# Reading a nanobody interface on an Imm33-like domain

Some protein surfaces offer a binder one kind of chemistry. This one offers two, side by side. The target is an Imm33-like domain-containing protein, and the sequence used here may be one domain of it. In the middle of the site, strands present a greasy patch: Met22, Ala24, Phe51, Pro66, Leu67 and Cys68. Around it lie groups that want polar partners: Asn45 and Thr47 in a loop on one side, and Glu70, His71 and Glu74 in a helix on another. A binder has to cover the grease without leaving the polar rim unsatisfied.

Target sequence: MNERQRLICERYDLAPQAPEPMIALATGSLAQSPIYGTRVELPENGTISWFIHCGEHSTAVDFYQPLCTEHLLELLPEVIDYLYLPSGTRFIIDRDGHEDVWQDPE

The binder is a nanobody, a single antibody domain that makes contact mostly through three loops, CDR1, CDR2 and CDR3. Residues are numbered sequentially along each chain, not by an antibody scheme.

Starting nanobody: QVQLVESGGGLVQAGGSLRLSCVVSGSFSGNSLFGWYRQAPGKQRELVAAIDSGGRKYYVDSVKGRFTISKDNAKKTVYLQMNSLKPEDTADYFCNLDRVGPFVRNVWGQGTQVTVSS

Backbone model:
Amino acid sequence: MNERQRLICERYDLAPQAPEPMIALATGSLAQSPIYGTRVELPENGTISWFIHCGEHSTAVDFYQPLCTEHLLELLPEVIDYLYLPSGTRFIIDRDGHEDVWQDPE
Amino acid sequence: QVQLVESGGGLVQAGGSLRLSCVVSGSFSGNSLFGWYRQAPGKQRELVAAIDSGGRKYYVDSVKGRFTISKDNAKKTVYLQMNSLKPEDTADYFCNLDRVGPFVRNVWGQGTQVTVSS
């Protein structure tokens, strides 16, 4: 966990939770704005809790690609600072510095 | 529906090589990510290598230059070539397949034991 990841968790008073080594990313959406992230609770034996897309969400069965989290540095570096936010977190960010982070109600 | 069966584990001396295979049975479509994980006694399971549908590969630092992940789509098989093996590579090795659609579906193999002796 780096300093910026720690500071984001502190800003919202949330306990840090390490990301899984795999995530779901809508790679066809990367040119769009804003950037949306949702971290669901990881099911037993599951490997992916983060779902990230840009712009308009789609229910198409091929909308998300499962990818290694390490590859976000090349594909969508803007989300790296948010990856330690715990399950239940949603965020909306843009490339101009707007940031909205909250927890889903139970 | 989809099942994964690992093979190729065993006992090998340090410096040796093994090739693990993960045979995929059943049909699947869509965006997929294959991973090789390992778990040593008393340790958490860790991702060792992965290959996505676009062919992008990942390796944990401790195996870079020694291990190679590959897949053969015609044989529906994912491989982990393990060279220059060290005692610290001793673990149970698991194949994993993630698919994402309306929700995440993941499948684990039963594992294959690799033991590296000094």
């Amino acid at each position: 966990m780096n300093e910026r990841q720690r500071l984001i968790c502190e800003r919202y008073d949330l306990a840090p939770q390490a990301p899984e080594p795999m995530i779901a990313l809508a790679t066809g959406s990367l040119a769009q704005s804003p950037i949306y992230g949702t971290r669901v609770e990881l099911p037993e034996n599951g490997t992916i809790s983060w779902f990230i897309h840009c712009g308009e969400h789609s229910t198409a069965v091929d909308f998300y690609q499962p990818l290694c989290t390490e590859h976000l540095l090349e594909l969508l570096p803007e989300v790296i600072d948010y990856l330690y936010l715990p399950s239940g977190t949603r965020f909306i960010i843009d490339r101009d510095g707007h940031e909205d982070v909250w927890q889903d109600p139970e | 529906q989809v099942q994964l069966v690992e093979s190729g584990g065993g006992l090998v001396q340090a410096g040796g090589s093994l090739r693990l295979s993960c045979v995929v049975s059943g049909s699947f479509s869509g965006n997929s990510l294959f991973g090789w994980y390992r778990q040593a006694p008393g340790k958490q399971r860790e991702l060792v290598a992965a290959i996505d549908s676009g062919g992008r590969k990942y390796y944990v630092d401790s195996v870079k230059g020694r291990f190679t992940i590959s897949k053969d789509n015609a044989k529906k098989t994912v491989y982990l070539q393990m060279n220059s093996l060290k005692p610290e590579d001793t673990a149970d090795y698991f194949c994993n397949l993630d698919r994402v659609g309306p929700f995440v579906r993941n499948v684990w193999g039963q594992g294959t034991q690799v033991t590296v002796s000094s």

In the starting model, CDR1 and CDR3 cover much of the greasy patch, CDR2 reaches towards the helix, and the base of CDR3 meets the Asn45 loop. Every structure and every binding outcome below is a computational estimate drawn from modelled interfaces, and none has been measured. Each round alters the running best, which at first is the starting design.

## CDR2 beside Cys68 and Glu70

What happens when CDR1 Ser32 to Ala is paired with CDR2 Tyr58 to Gly? The pair is far inferior by the score, so the starting design stays. Before the changes, the binder's Tyr58 lies against target Cys68 and Glu70, while Ser32 only grazes Pro66. Afterwards the model finds no placement it can trust, so there are no new contacts to read. Glycine has no side chain with which to cover Cys68 and Glu70, which probably hurts, but this round can't separate the two changes.

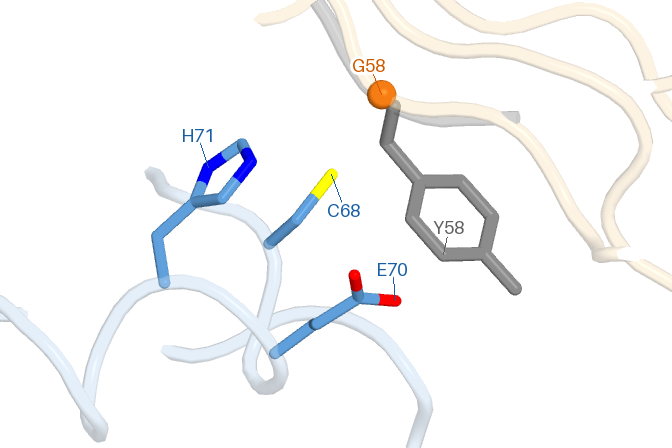
Tyr58 to Gly, laid onto the earlier design's pose, with the old side chain in gray, the new residue in orange and target residues Cys68, Glu70 and His71 in blue. Here and below, any dashes link polar atoms that lie close in one sampled model; some don't hold up in repeat predictions, and the text doesn't count them.

Would a smaller ring serve at the same place? This round combines Tyr58 to His with Ser53 to Gly, also in CDR2. The modelled interface deteriorates severely, and the starting design remains the running best. Again no reliable pose emerges. Ser53 has only a faint contact with target Gln65 to lose, whereas Tyr58 has a real footprint on Cys68 and Glu70. Histidine is aromatic but smaller and more polar than tyrosine, so it may cover that footprint less well. The blame still can't be assigned with certainty.

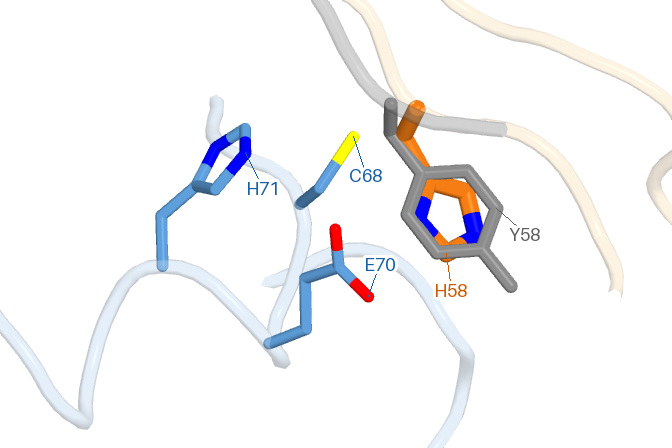
Tyr58 to His, shown with target residues Cys68, Glu70 and His71.

## The CDR3 tip and the CDR1 floor

Does the proline near the tip of CDR3 matter if it hardly meets the target? With Pro102 to Gly as the only change, the design is far inferior by the score and is not carried forward. Pro102 merely brushes target Val61 in the starting model, and the glycine variant has no dependable pose. So slight a contact doesn't account for so large a loss. One inference is that proline's ring stiffens the loop, and glycine lets it go slack.

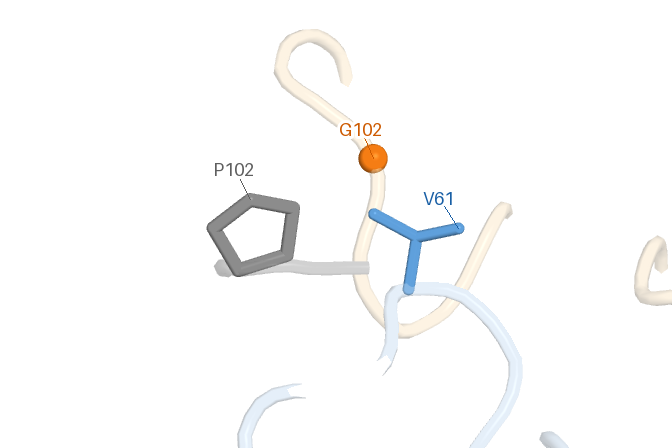
Pro102 to Gly, laid onto the earlier design's pose, with target residue Val61.

What if a large greasy side chain over the greasy patch is cut down? CDR1 Leu33 to Ala is superior by the score and becomes the new running best. The leucine touches target Met22, Pro66 and Leu67; the alanine keeps only Pro66. The binder's framework Tyr37 also lets go of Met22. On contacts alone, this should look like a loss. Perhaps the leucine is too bulky for a close fit here, but the contact list doesn't show that directly.

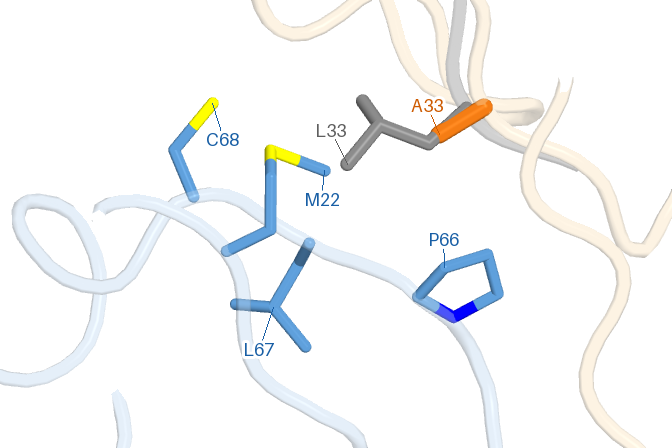
Leu33 to Ala, with target residues Met22, Pro66, Leu67 and Cys68.

## Where CDR2 and CDR3 flank the strands

Can more bulk in CDR2 and a ring in CDR3 work together? The changes are Ala50 to Ile and Asp98 to His, and with them the modelled interface deteriorates badly. The running best keeps its alanine and aspartate. Isoleucine at 50 gains firm contact with target Pro21, Met22 and Cys68. Histidine at 98 keeps the hydrogen bond to Thr47 and adds Met22, but gives up Ile48.

The costs appear elsewhere on the binder: Asn31 loses its hydrogen bond to the backbone of Tyr64, Leu47 leaves Met22, and Trp108 drops its hydrogen bond to the backbone of Asn45. The added bulk may shift the whole nanobody, though either change could be responsible.

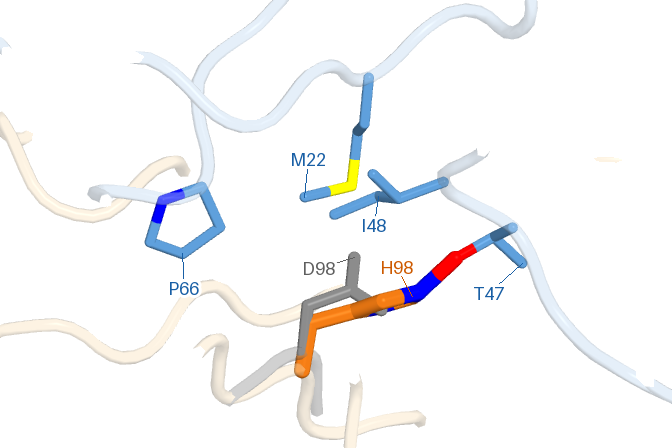
Asp98 to His, with target residues Met22, Thr47, Ile48 and Pro66.

What does one extra carbon do for an acid in CDR2? Asp52 to Glu is superior by the score and joins the running best. The aspartate only skims target Pro66 and Leu67. The glutamate lies against Leu67, Cys68 and His71, and its side chain hydrogen-bonds to both the backbone of Cys68 and His71. The charge is unchanged, so the likely advantage is length: the same acid group now reaches polar partners beyond the greasy patch.

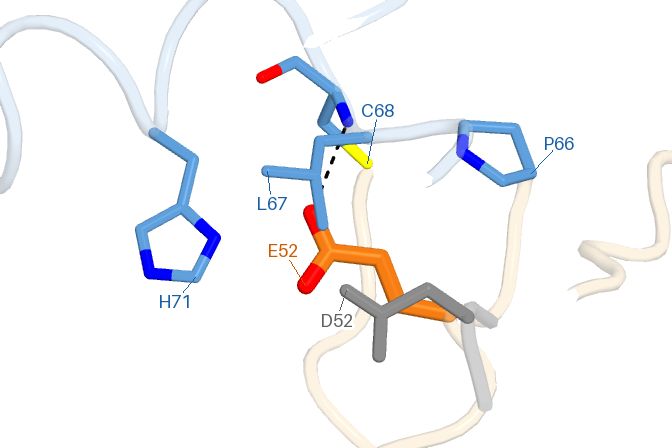
Asp52 to Glu, with target residues Pro66, Leu67, Cys68 and His71.

## The far side of CDR3

How do two neighbouring CDR3 changes, Phe103 to Arg and Val104 to Leu, fare together? The modelled interface improves, and both are carried forward. Oddly, neither new side chain holds a steady contact with the target. Phe103 had only skimmed Phe51, but Val104 had rested on Ile48 and Phe51.

The gains are next door, where the binder's Val100 now meets Phe51 and Pro102 sits firmly on Val61. The loop may have resettled to favour those neighbours, but the contacts don't say which change matters, or whether both do.

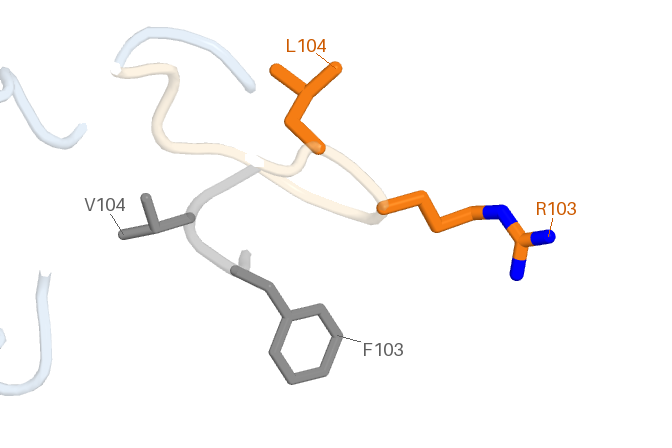
Val104 to Leu and Phe103 to Arg, with the old binder laid onto the new pose and no target residue close enough to be drawn.

At the base of CDR3, can an acid replace an amide? Asn106 to Asp is inferior by the score, so asparagine stays. The side chain of Asn106 hydrogen-bonds to the backbone of target Asn45. Aspartate bonds to Thr47 instead, and the binder's Arg45 picks up a hydrogen bond to target Asn45. The count of polar contacts holds up, but the original backbone partner is lost. That link may be worth more than its replacements.

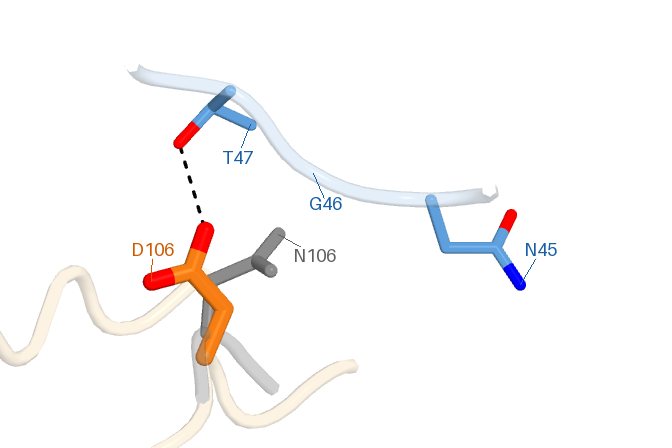
Asn106 to Asp, with target residues Asn45, Gly46 and Thr47.

## From CDR1 across to the base of CDR3

Do larger side chains in two loops at once help? Asn31 to Tyr in CDR1 and Gly101 to Val in CDR3 make the design far inferior by the score, and neither is kept. Yet contacts are added: Tyr31 touches target Asp62 as well as Gln65, Val101 reaches Val61, and the binder's Asn106 now also touches Thr47. Against that, Pro102 loses Val61. Valine's bulk may displace its proline neighbour, but that seems a small price beside so large a drop, and the two changes can't be separated.

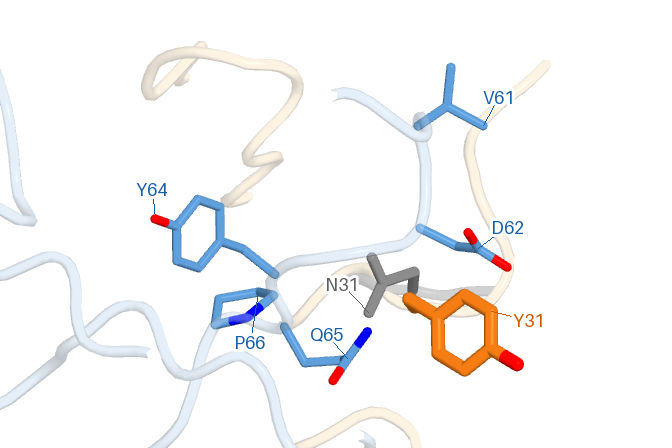
Asn31 to Tyr, with target residues Val61, Asp62, Tyr64, Gln65 and Pro66.

What if CDR3 swaps an acid for grease at one position and gains an acid at another? With Asp98 to Val and Asn106 to Asp, the modelled interface deteriorates, and the running best is unchanged. Valine keeps the contacts with target Ile48 and Pro66 but can't make the hydrogen bond to Thr47. Asp106 takes up Thr47 and again abandons the backbone of Asn45. Meanwhile the binder's Val100 trades Phe51 for Gln65. Losing a polar link at each changed position is a plausible cause, with the shares unknown.

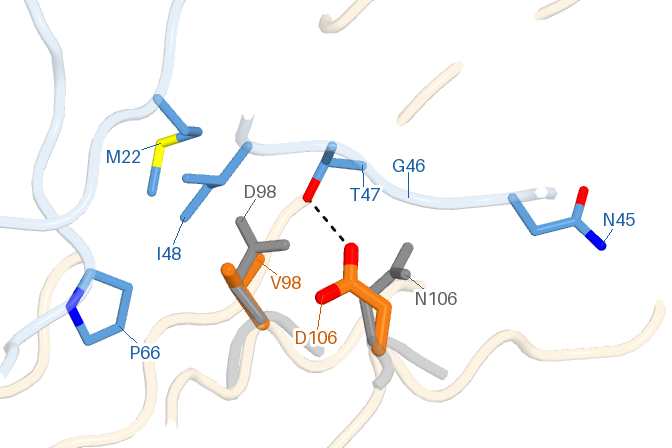
Asp98 to Val and Asn106 to Asp, with target residues Met22, Asn45, Gly46, Thr47, Ile48 and Pro66.

Could smaller side chains suit these loop positions? Pro102 to Ala and Asn106 to Ser together are inferior by the score, and the running best stands. Alanine only grazes target Val61, where proline sat firmly. Serine, like aspartate before it, bonds to Thr47 rather than to the backbone of Asn45. Leu104 gains Ile48, while Val100 loses Phe51. Both changed residues weaken an existing link, so either or both may explain the result.

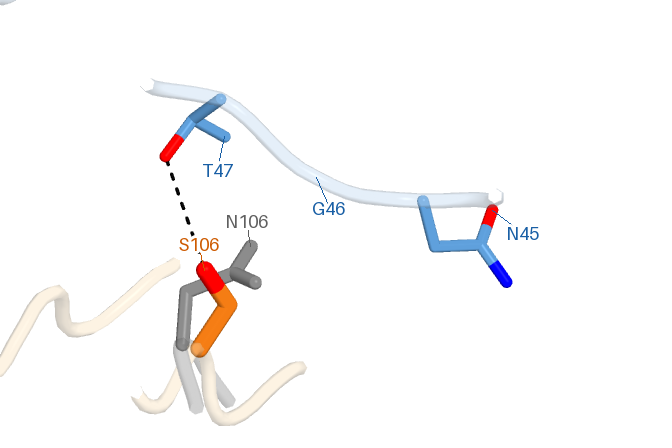
Asn106 to Ser, with target residues Asn45, Gly46 and Thr47.

## The centre of the interface

What does CDR1 Ser32 to Ala do by itself? By the score it is level with the running best, which is left as it was. Serine and alanine both just graze target Pro66, so losing a small hydroxyl seems to matter little. The result also reflects on the first round, making Tyr58 to Gly the likelier culprit there, although the surrounding design has changed since.

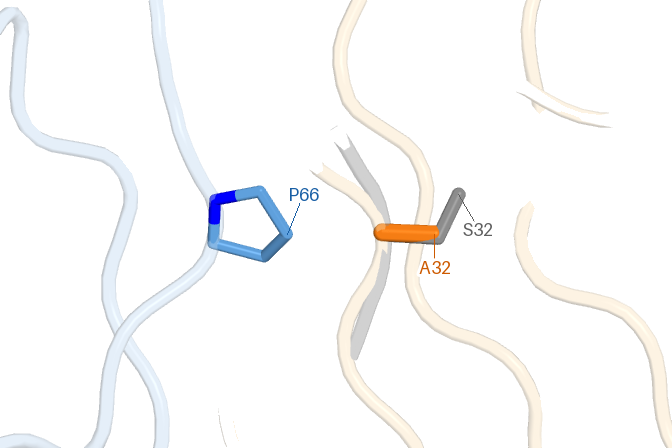
Ser32 to Ala, with target residue Pro66.

Is there room for one more carbon in the middle of CDR3? Val100 to Ile leaves the modelled interface essentially unchanged, and valine is retained. Both side chains lie against target Ala24, Tyr64 and Pro66. Isoleucine adds Gln65 but loses Phe51, and the binder's Pro102 loses its hold on Val61. The two are similar greasy side chains, and the gains and losses appear roughly to cancel.

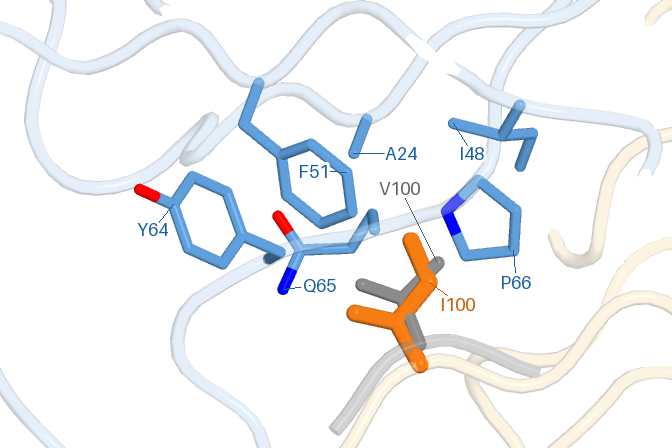
Val100 to Ile, with target residues Ala24, Ile48, Phe51, Tyr64, Gln65 and Pro66.

With grease all around it, would Asp98 do better as a greasy residue? Asp98 to Ile, on its own, is inferior by the score, so the aspartate remains. Isoleucine holds on to target Ile48 and Pro66 and gains Met22, but it can't replace the hydrogen bond to Thr47. The binder's Asn106 moves over to Thr47 and leaves the backbone of Asn45. The extra greasy contact apparently doesn't repay the lost polarity.

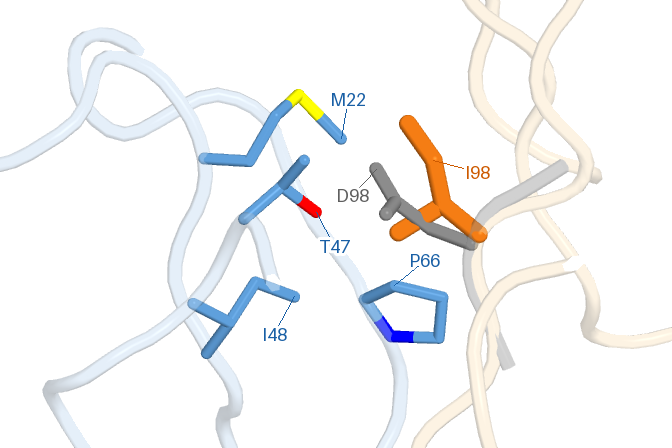
Asp98 to Ile, with target residues Met22, Thr47, Ile48 and Pro66.

## Around the rim

If Pro102 sits on a valine, would a large aromatic residue cover more? With Pro102 to Tyr, the modelled interface deteriorates, and proline is kept. Tyrosine spreads itself thinly, with glancing contacts to target Phe51, His57, Thr59, Val61 and Tyr64 in place of one firm contact on Val61. Reach alone doesn't seem to help. As with glycine, losing proline's stiffness may be part of the cost.

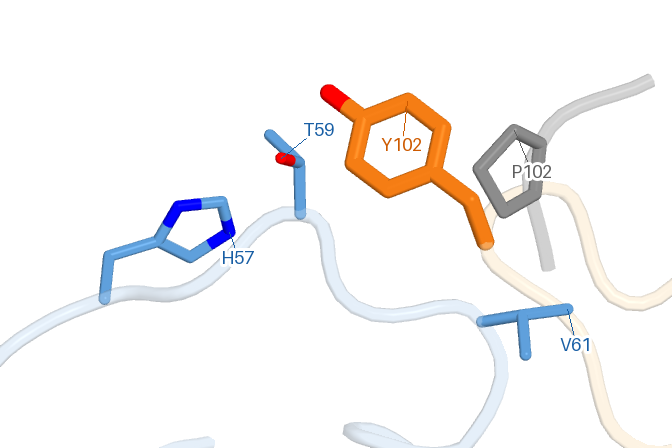
Pro102 to Tyr, with target residues His57, Thr59 and Val61.

Does a long, charged side chain suit the outer part of CDR1? Asn31 to Arg is on a par with the running best, and asparagine stays. Asn31 lies against target Gln65; arginine does the same and adds a hydrogen bond to it. That extra bond earns no predicted benefit, perhaps because a polar side chain at this spot already has what it needs.

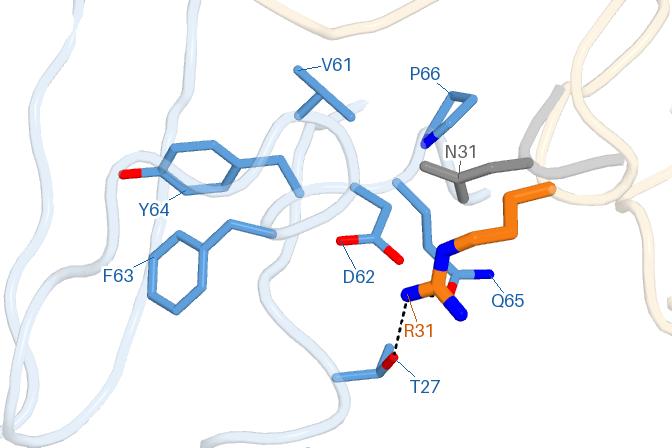
Asn31 to Arg, with target residues Thr27, Val61, Asp62, Phe63, Tyr64, Gln65 and Pro66.

Facing the helix, is one positive charge as good as another? CDR2 Arg56 to Lys makes no real difference by the score, and arginine is retained. Either side chain rests on target His71 and forms a salt bridge with Glu74. Keeping the positive charge opposite Glu74 probably explains why the swap is so well tolerated.

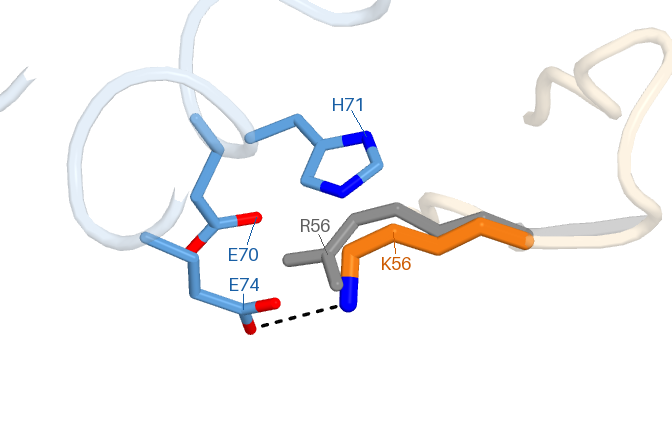
Arg56 to Lys, with target residues Glu70, His71 and Glu74.

## The assembled interface

The overall best design carries Leu33 to Ala, Asp52 to Glu, Phe103 to Arg and Val104 to Leu. It is far superior to the starting nanobody by the score, with a confidently modelled interface.

Final nanobody: QVQLVESGGGLVQAGGSLRLSCVVSGSFSGNSAFGWYRQAPGKQRELVAAIESGGRKYYVDSVKGRFTISKDNAKKTVYLQMNSLKPEDTADYFCNLDRVGPRLRNVWGQGTQVTVSS

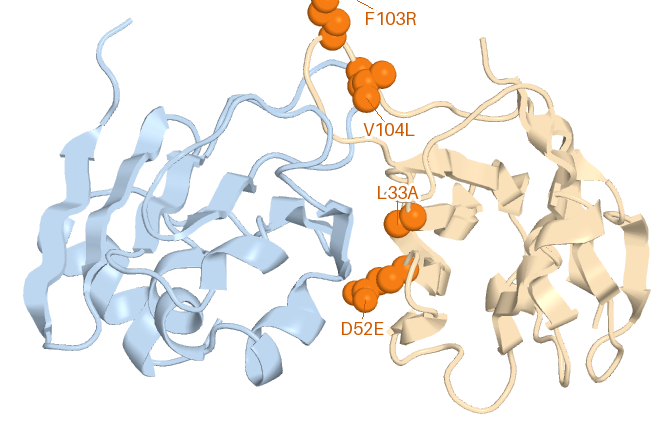
The whole final complex, with the target in pale blue, the binder in pale orange and the side chains that differ from the start as orange spheres.

## What this target wants from a binder

The predictions favor a compact greasy centre held in place by well-aimed polar contacts. At position 33, small alanine is preferred to leucine over Pro66. At position 100, valine and isoleucine serve equally well against Ala24, Tyr64 and Pro66.

Towards the helix, position 52 wants an acid long enough to reach Cys68 and His71, and position 56 wants a positive charge for Glu74, from either arginine or lysine. Tyrosine at 58 looks valuable against Cys68 and Glu70, though both of its replacements were tested alongside other changes.

On the Asn45 and Thr47 side, the predictions favor aspartate at 98. Isoleucine alone is worse there, and valine and histidine fall short in combinations. Asparagine at 106 appears best because it bonds to the backbone of Asn45; each replacement that turns to Thr47 instead scores lower, though serine was tested only with a second change. Proline at 102 is worth keeping, since glycine and tyrosine each do worse alone.

Positions 31 and 32 are more forgiving: arginine at 31 and alanine at 32 change little. The gain from arginine at 103 and leucine at 104 belongs to the pair, and its cause remains unclear.

What to avoid, on these predictions, is grease that displaces a polar contact, and bulk added for its own sake. Isoleucine at 50 and valine at 101 both appear in designs that fare far worse, though neither was tested alone. The broader lesson is that more contacts don't guarantee a better predicted interface: which contacts are kept matters more than how many are gained.